Scientist: The starting design is a 94-residue minibinder against a YokE-like PH domain-containing protein from Acholeplasmataceae.

Target: MKIQTMIEELKNSGVFQLDNPVYIGILPNDGEIIAGYPQAILTFDETDFNIYTFKGIRHFSFDGNVYQFKFSEIKEIELGKYNFRNPYLKISFADQKYLAFGYYLRAKNYLPQKTNIEKFIAQLSSIATEVEEY

Starting binder: SPLEDLEMMIERIDQVVGRLEAYQKKKNSKKAAKVLIQAIKLYQEGLKIRKAYKSGKISEKQLDKLAGKVEKKAKQIYAAIEANGGFNPFSKDN

Predicted starting complex, target first:
Amino acid sequence: MKIQTMIEELKNSGVFQLDNPVYIGILPNDGEIIAGYPQAILTFDETDFNIYTFKGIRHFSFDGNVYQFKFSEIKEIELGKYNFRNPYLKISFADQKYLAFGYYLRAKNYLPQKTNIEKFIAQLSSIATEVEEY
Amino acid sequence: SPLEDLEMMIERIDQVVGRLEAYQKKKNSKKAAKVLIQAIKLYQEGLKIRKAYKSGKISEKQLDKLAGKVEKKAKQIYAAIEANGGFNPFSKDN
């Protein structure tokens, strides 16, 4: 199981706060908090969320980067779909910086992915702004 | 498994195609249009490979080799996107 292997690699690298793991794909963004298009694991609790990025397209290895964010620092949320089929989240912070990523709700290989992404979106709901897709 | 690898690559390529299509509609960039064509072709290639495997036309060993080819092409596309600043819709570039 590829996603479980990614989580096991994080544990073997000393990462033990892996609450509510969500598999995501980083989308291109300017002012980039995260460069390139890495695939990643997002984890979160009540106050913080973390993103752990992986190198590779088919065979992933943890690249050692941990990106830590606080829910309290979010300025704006965009929840939408590219071309009416590719769900994404865009999370904006101060200084015009933003994080954008795609996520998956389907496939048995992503369990408990649906539960965790729904929890994450619900936690954002007090500040979320739903935006029409371009 | 090579099927899981291919399915994850297809889903990722689809995300990238959707992002590029949105950017192209907004910015009308010739550079983005060129990369978008390559990404759409690779997405379609991935779907054909998956269909051929699921219908029994190719073996798991053949699937593994074809997934490697999809990986190589995806790497070229992502490098092209990065070389063009990620095609960010908030950028002033075309």

How does it sit?

Colleague: Helix 1 runs across the target from K2 and Y23 to Y82 and N83. Helix 3 lies against target Y37, I57 and R58, and the following loop reaches target K90 and Y98. All structures and binding outcomes here come from computation, not measurement.

Scientist: Binder K25 hydrogen-bonds to target N83. Would K25E make the binder better?

Colleague: Probably not; predicted binding looks unchanged. Glutamate finds no lasting partner, which suggests that bond is dispensable.

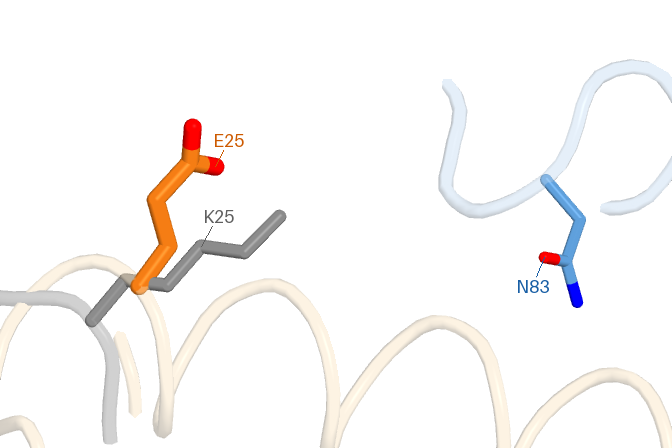
K25E beside target N83, with the old side chain gray, the new one orange and target residues blue. Dashes in these pictures mark polar contacts in a single prediction; only those that persist from model to model count as bonds in the text.

Scientist: Binder E71 rests against target I57 and R58. Is E71V a gain, a loss or neutral?

Colleague: A predicted loss. Valine touches both residues, but perhaps the arginine prefers a negative neighbor.

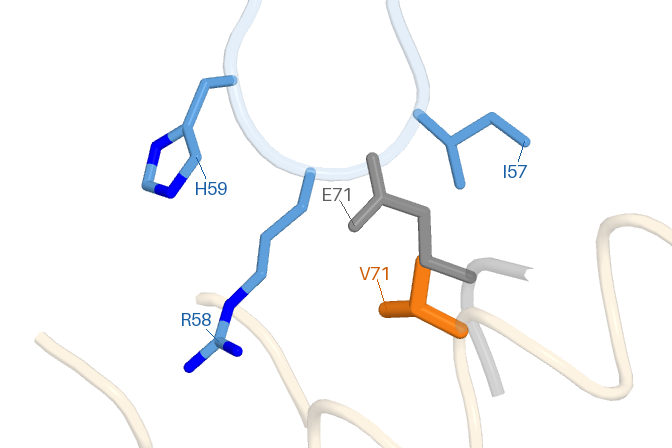
E71V with target I57, R58 and H59.

Scientist: Binder M9 also touches target I57 and R58. What affinity change is expected for M9F?

Colleague: A predicted decrease. Phenylalanine keeps only I57, and nearby contacts rearrange. A rigid ring may fit less well than flexible methionine.

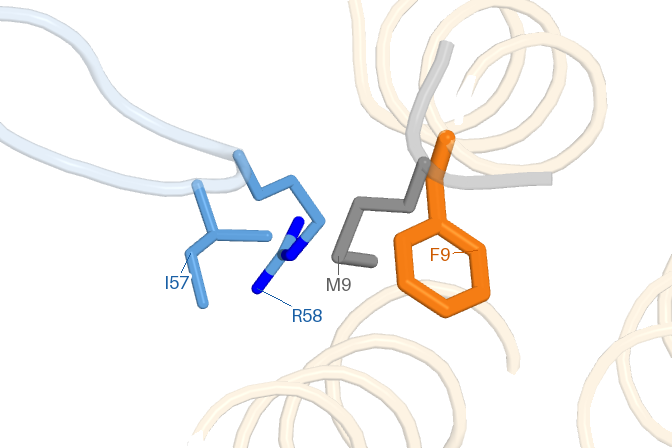
M9F with target I57 and R58.

Scientist: Take R12M, E82L and F90H together. Binder R12 hydrogen-bonds to the target backbone at G25, I26 and Y37, E82 grazes target G36 and Y37, and F90 lies against target K90 and Y98. Would this mutant be better?

Colleague: Probably, yes; predicted binding improves, making it the baseline. M12 packs against target Q39 and I57, and L82 against target Y37. H90 sits against target Y82 and Y88, hydrogen-bonding to Y82. Nonpolar packing and the new bond could both help, but this mutant cannot separate them.

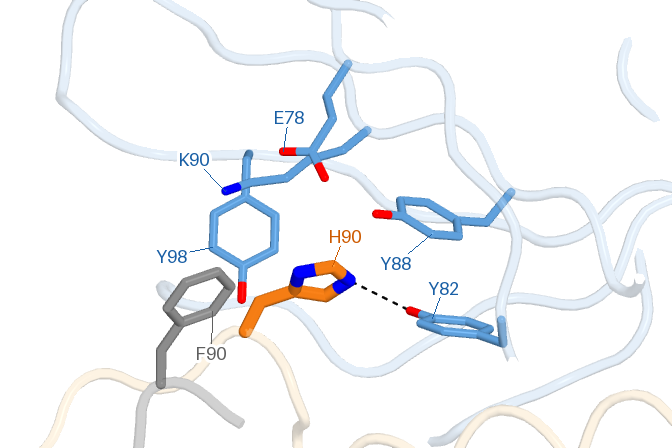
F90H with target E78, Y82, Y88, K90 and Y98, the old binder laid onto the new pose.

Scientist: Binder R19 lies against target P28 and Y82. How would you label R19N?

Colleague: A loss, by prediction. Asparagine only brushes target L27 and Y82, and seems too short to reach P28.

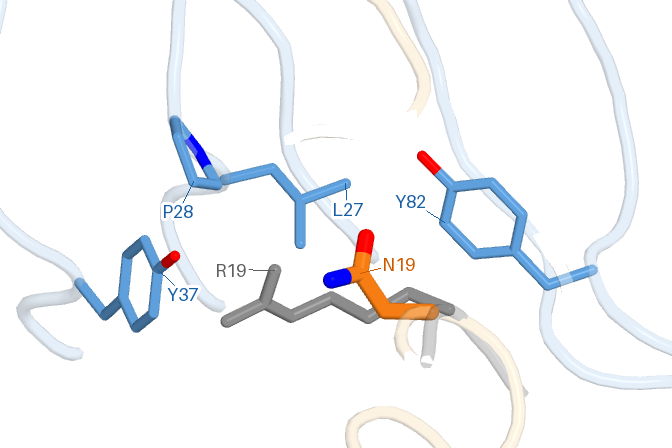
R19N with target L27, P28, Y37 and Y82.

Scientist: And the expected affinity change if that same arginine becomes lysine, R19K?

Colleague: A large predicted decrease. Lysine keeps target Y82 but loses P28, so positive charge alone appears insufficient.

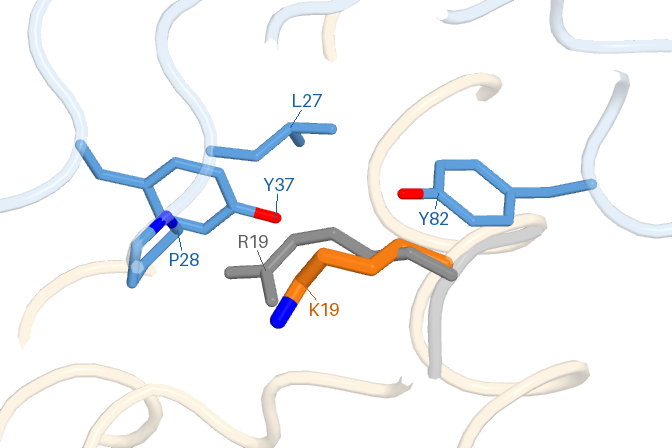
R19K with target L27, P28, Y37 and Y82.

Scientist: Binder D5 forms salt bridges with target K2 and R58, I81 touches target Y37, and H90 bonds to target Y82. Would D5S, I81L and H90N together help?

Colleague: Probably not; predicted binding is far worse. S5 touches target R58 without either salt bridge, L81 has no stable contact, and N90 merely grazes target K90. Three sites lose contacts, so the blame is hard to assign.

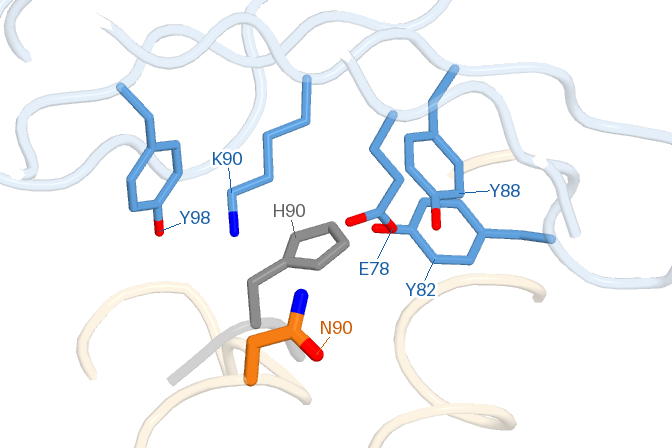
H90N with target E78, Y82, Y88, K90 and Y98.

Scientist: Binder E11 touches target Y104 and R106 and bonds to the L105 and R106 backbone. Binder D14 pairs with target R85 and N86, and L82 touches target Y37. Is E11S with D14E and L82Y a gain, a loss or neutral?

Colleague: A computed loss. S11 keeps only target Y104, E14 switches to a salt bridge with target R106, and the new tyrosine still meets target Y37. The lost hydrogen bonds may matter, though no change is isolated.

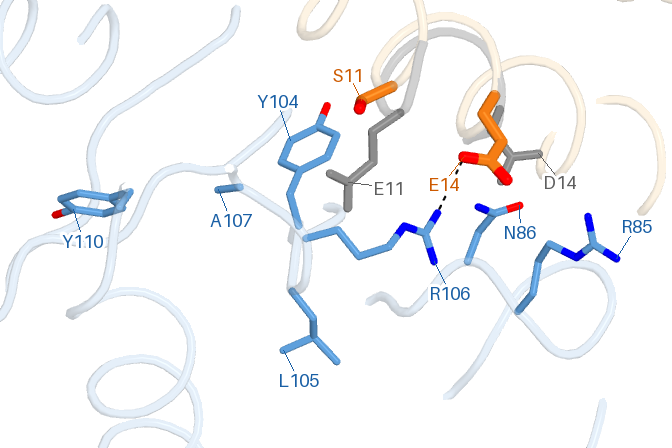
E11S and D14E with target R85, N86, Y104, L105, R106, A107 and Y110.

Scientist: What is expected of M9V, E11P and I81Q? In the baseline, M9 touches target R58, E11 the target's Y104 to R106 stretch, and I81 target Y37.

Colleague: A steep drop in predicted affinity. V9 keeps R58, P11 retains only Y104, and Q81 lets go of Y37. Proline may also strain helix 1, but any of the three could contribute.

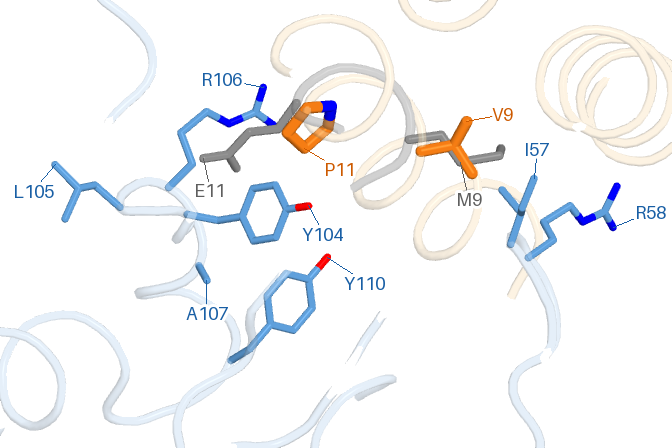
E11P and M9V with target I57, R58, Y104, L105, R106, A107 and Y110.

Scientist: Binder E4 touches target M1 and bonds to the K2 backbone, D5 bridges target K2 and R58, and G85 skims target Y37. Would E4I, D5S and G85K improve things?

Colleague: Probably not; modelled binding is worse. I4 moves to target Y110, S5 hydrogen-bonds to R58, and K85 has no settled partner. Removing two acids near positive target residues is a plausible cause.

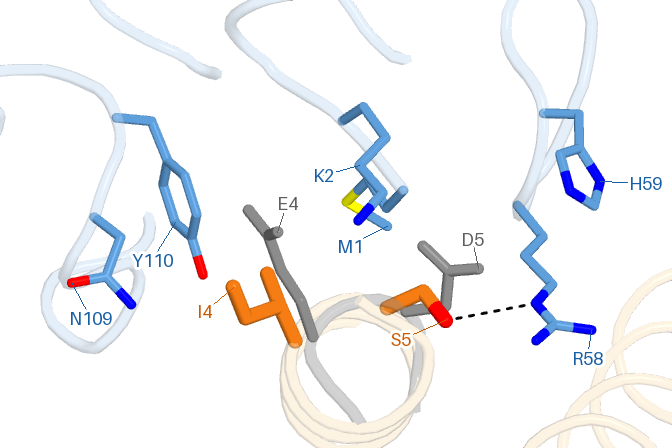
E4I and D5S with target M1, K2, R58, H59, N109 and Y110.

Scientist: Back to binder M9, against target R58. What label does M9T get?

Colleague: A large predicted loss. Threonine hardly reaches target I57 or R58, and binder D5 loses its bridge to target K2. With the phenylalanine and valine mutants, this suggests a preference for a long, unbranched side chain.

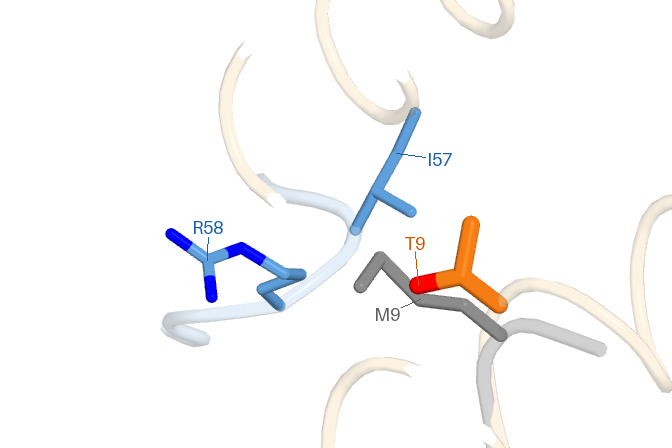
M9T with target I57 and R58.

Scientist: Binder A22 sits against target Y82. What should A22L do to affinity?

Colleague: The prediction is a decrease. Leucine still touches Y82, but binder P89 loses its contact with that ring, possibly crowded out.

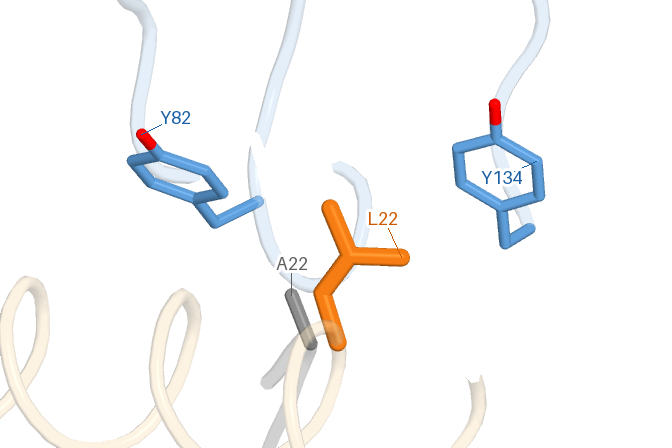
A22L with target Y82 and Y134.

Scientist: Binder D14 has a salt bridge to target R85 and a hydrogen bond to N86. Would D14S be better?

Colleague: Probably not; it is predicted to bind more weakly. Serine keeps the N86 bond but loses the bridge, which the earlier D14E mutant also lacked. That charge pair likely matters.

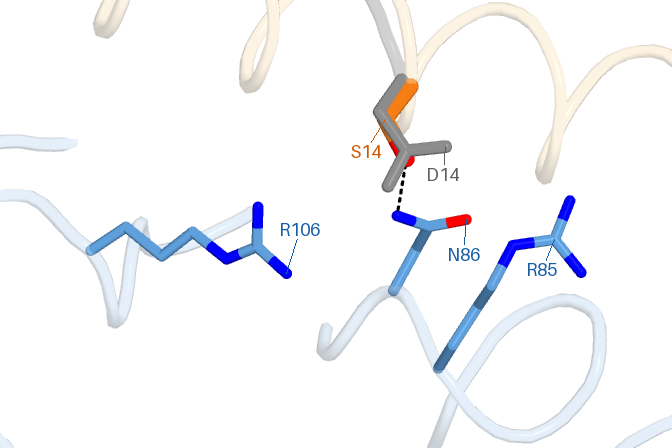
D14S with target R85, N86 and R106.

Scientist: Binder R19 touches target P28 and Y82. Is R19M a gain, a loss or neutral?

Colleague: About neutral in the predictions, so arginine stays. Methionine keeps both contacts, whereas asparagine and lysine lost P28. Packing there seems to count for more than charge.

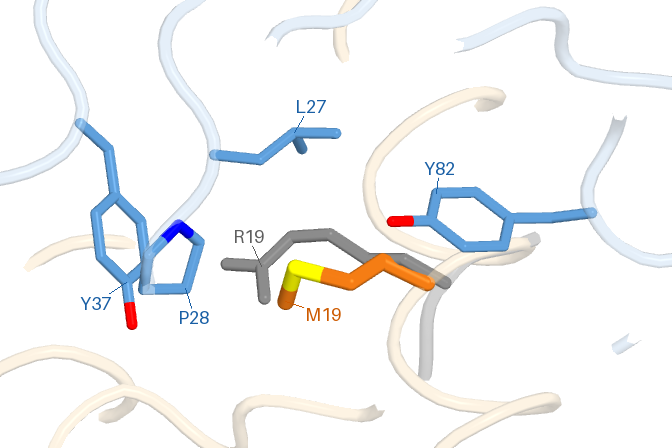
R19M with target L27, P28, Y37 and Y82.

Scientist: Binder Y78 lies against target Y37 and I57. What affinity change is expected for Y78K?

Colleague: A predicted increase, and this becomes the baseline. Lysine gives up I57 but packs along Y37 and hydrogen-bonds to its backbone. An amine on a flexible chain can reach a backbone carbonyl, which may explain the gain.

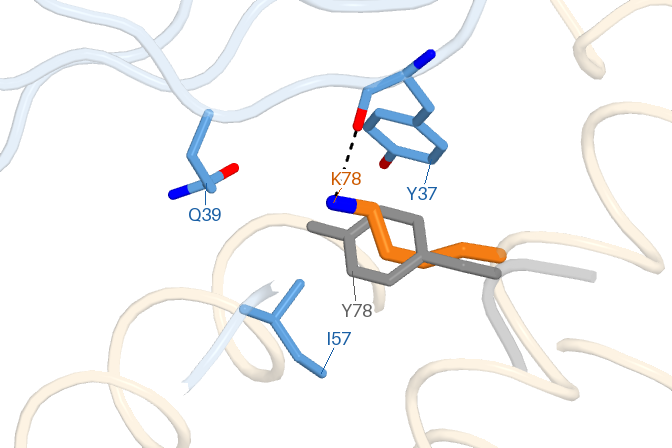
Y78K with target Y37, Q39 and I57.

Scientist: Binder I81 touches target Y37. Would I81L alone help?

Colleague: Probably not; computed binding is far worse. Leucine still meets Y37, and the binder's backbone gains bonds to it. But binder K78 stops packing on that ring, and R19 loses its L27 contact and P28 backbone bond on the target. The different branching may unsettle these neighbors.

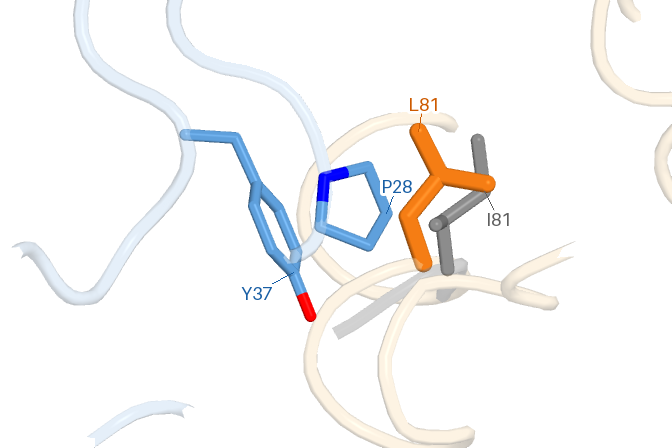
I81L with target P28 and Y37.

Scientist: Binder H90 bonds to target Y82 and touches Y88, K90 and Y134. How would you label the reversion H90F?

Colleague: A predicted loss. Phenylalanine lies against target Y88, K90, Y98 and A100, and cannot make the Y82 bond. That suggests histidine contributed to the earlier three-change gain.

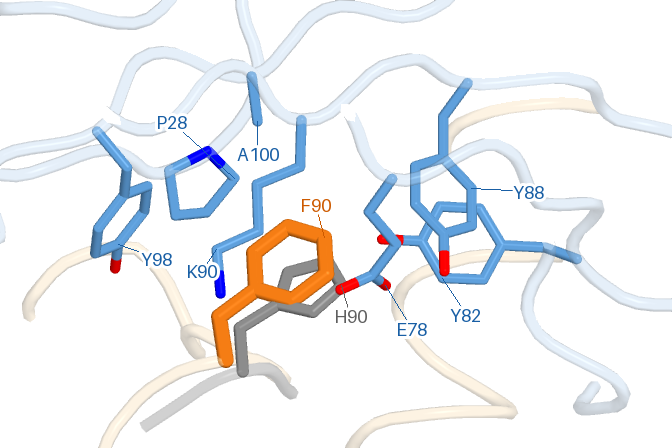
H90F with target P28, E78, Y82, Y88, K90, Y98 and A100.

Scientist: Binder D64 forms a salt bridge with target R58, E71 touches target I57 and R58, and N88 bonds to target D30 and Y98. What is expected of D64W, E71Y and N88K?

Colleague: A large fall in predicted affinity. Both rings pack against R58, but the D64 bridge is gone. K88 bridges to target D30 and bonds to the N29 backbone, leaving Y98. Losing two acids around R58 may outweigh those additions, though the changes are not separated.

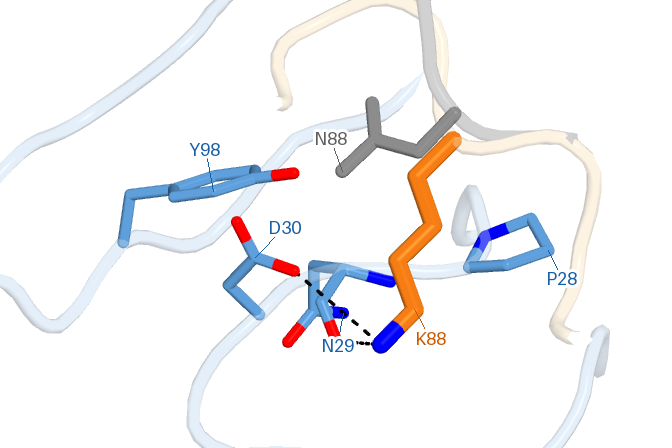
N88K with target P28, N29, D30 and Y98.

Scientist: Binder M8 nestles among target K2, Y23, F60 and Y110. Would M8V be better?

Colleague: Probably not; predicted binding is worse. Valine keeps only Y23 and Y110, apparently too short to fill this largely aromatic site.

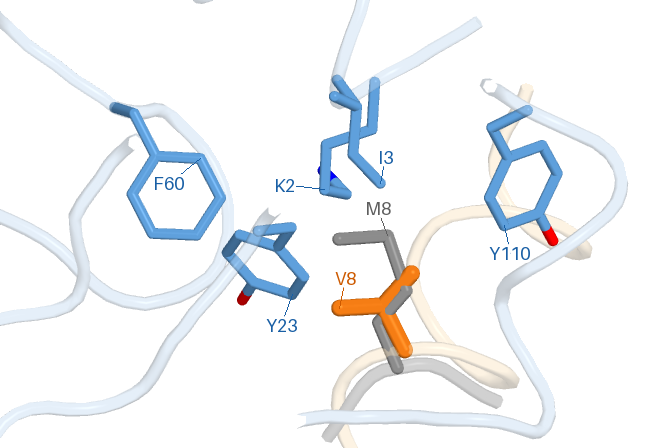
M8V with target K2, I3, Y23, F60 and Y110.

Scientist: Which design comes out best?

Colleague: The one carrying R12M, Y78K, E82L and F90H. It is predicted to bind far better than the start, with a confidently modelled interface.

Final binder: SPLEDLEMMIEMIDQVVGRLEAYQKKKNSKKAAKVLIQAIKLYQEGLKIRKAYKSGKISEKQLDKLAGKVEKKAKQIKAAILANGGFNPHSKDN

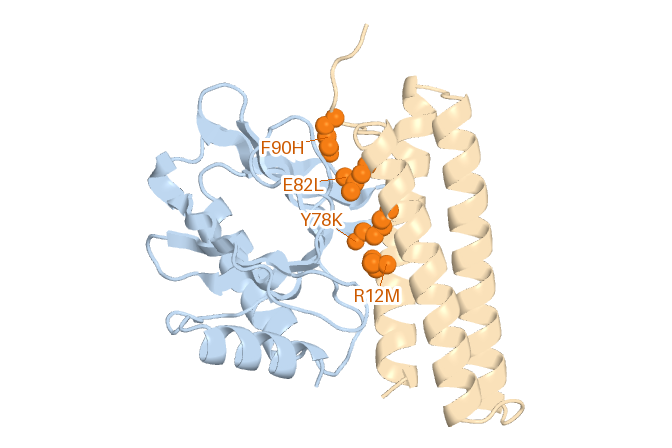
The final complex, with the target pale blue, the binder pale orange and side chains differing from the start as orange spheres.

Scientist: So what does this target want from a binder?

Colleague: On helix 1, the predictions favor methionine at 8 for the target's aromatic site and at 9 beside target R58. They favor small alanine at 22, and arginine or methionine at 19 to span target P28 and Y82. Aspartate suits 14, facing target R85, and glutamate suits 71, beside target R58. The acids at 4, 5, 11 and 64 look worth keeping, though they were changed only in combinations.

Around target Y37, the predictions favor lysine at 78 and isoleucine at 81, while histidine at 90 supplies a bond to target Y82. M12 and L82 belong to the best design, with their separate contributions unknown. Position 25 appears tolerant.

They argue against shortening M8 or M9, adding bulk at 9 or 22, and stripping acids from around the target's arginines. Even conservative swaps such as R19K and I81L can be very costly to predicted binding.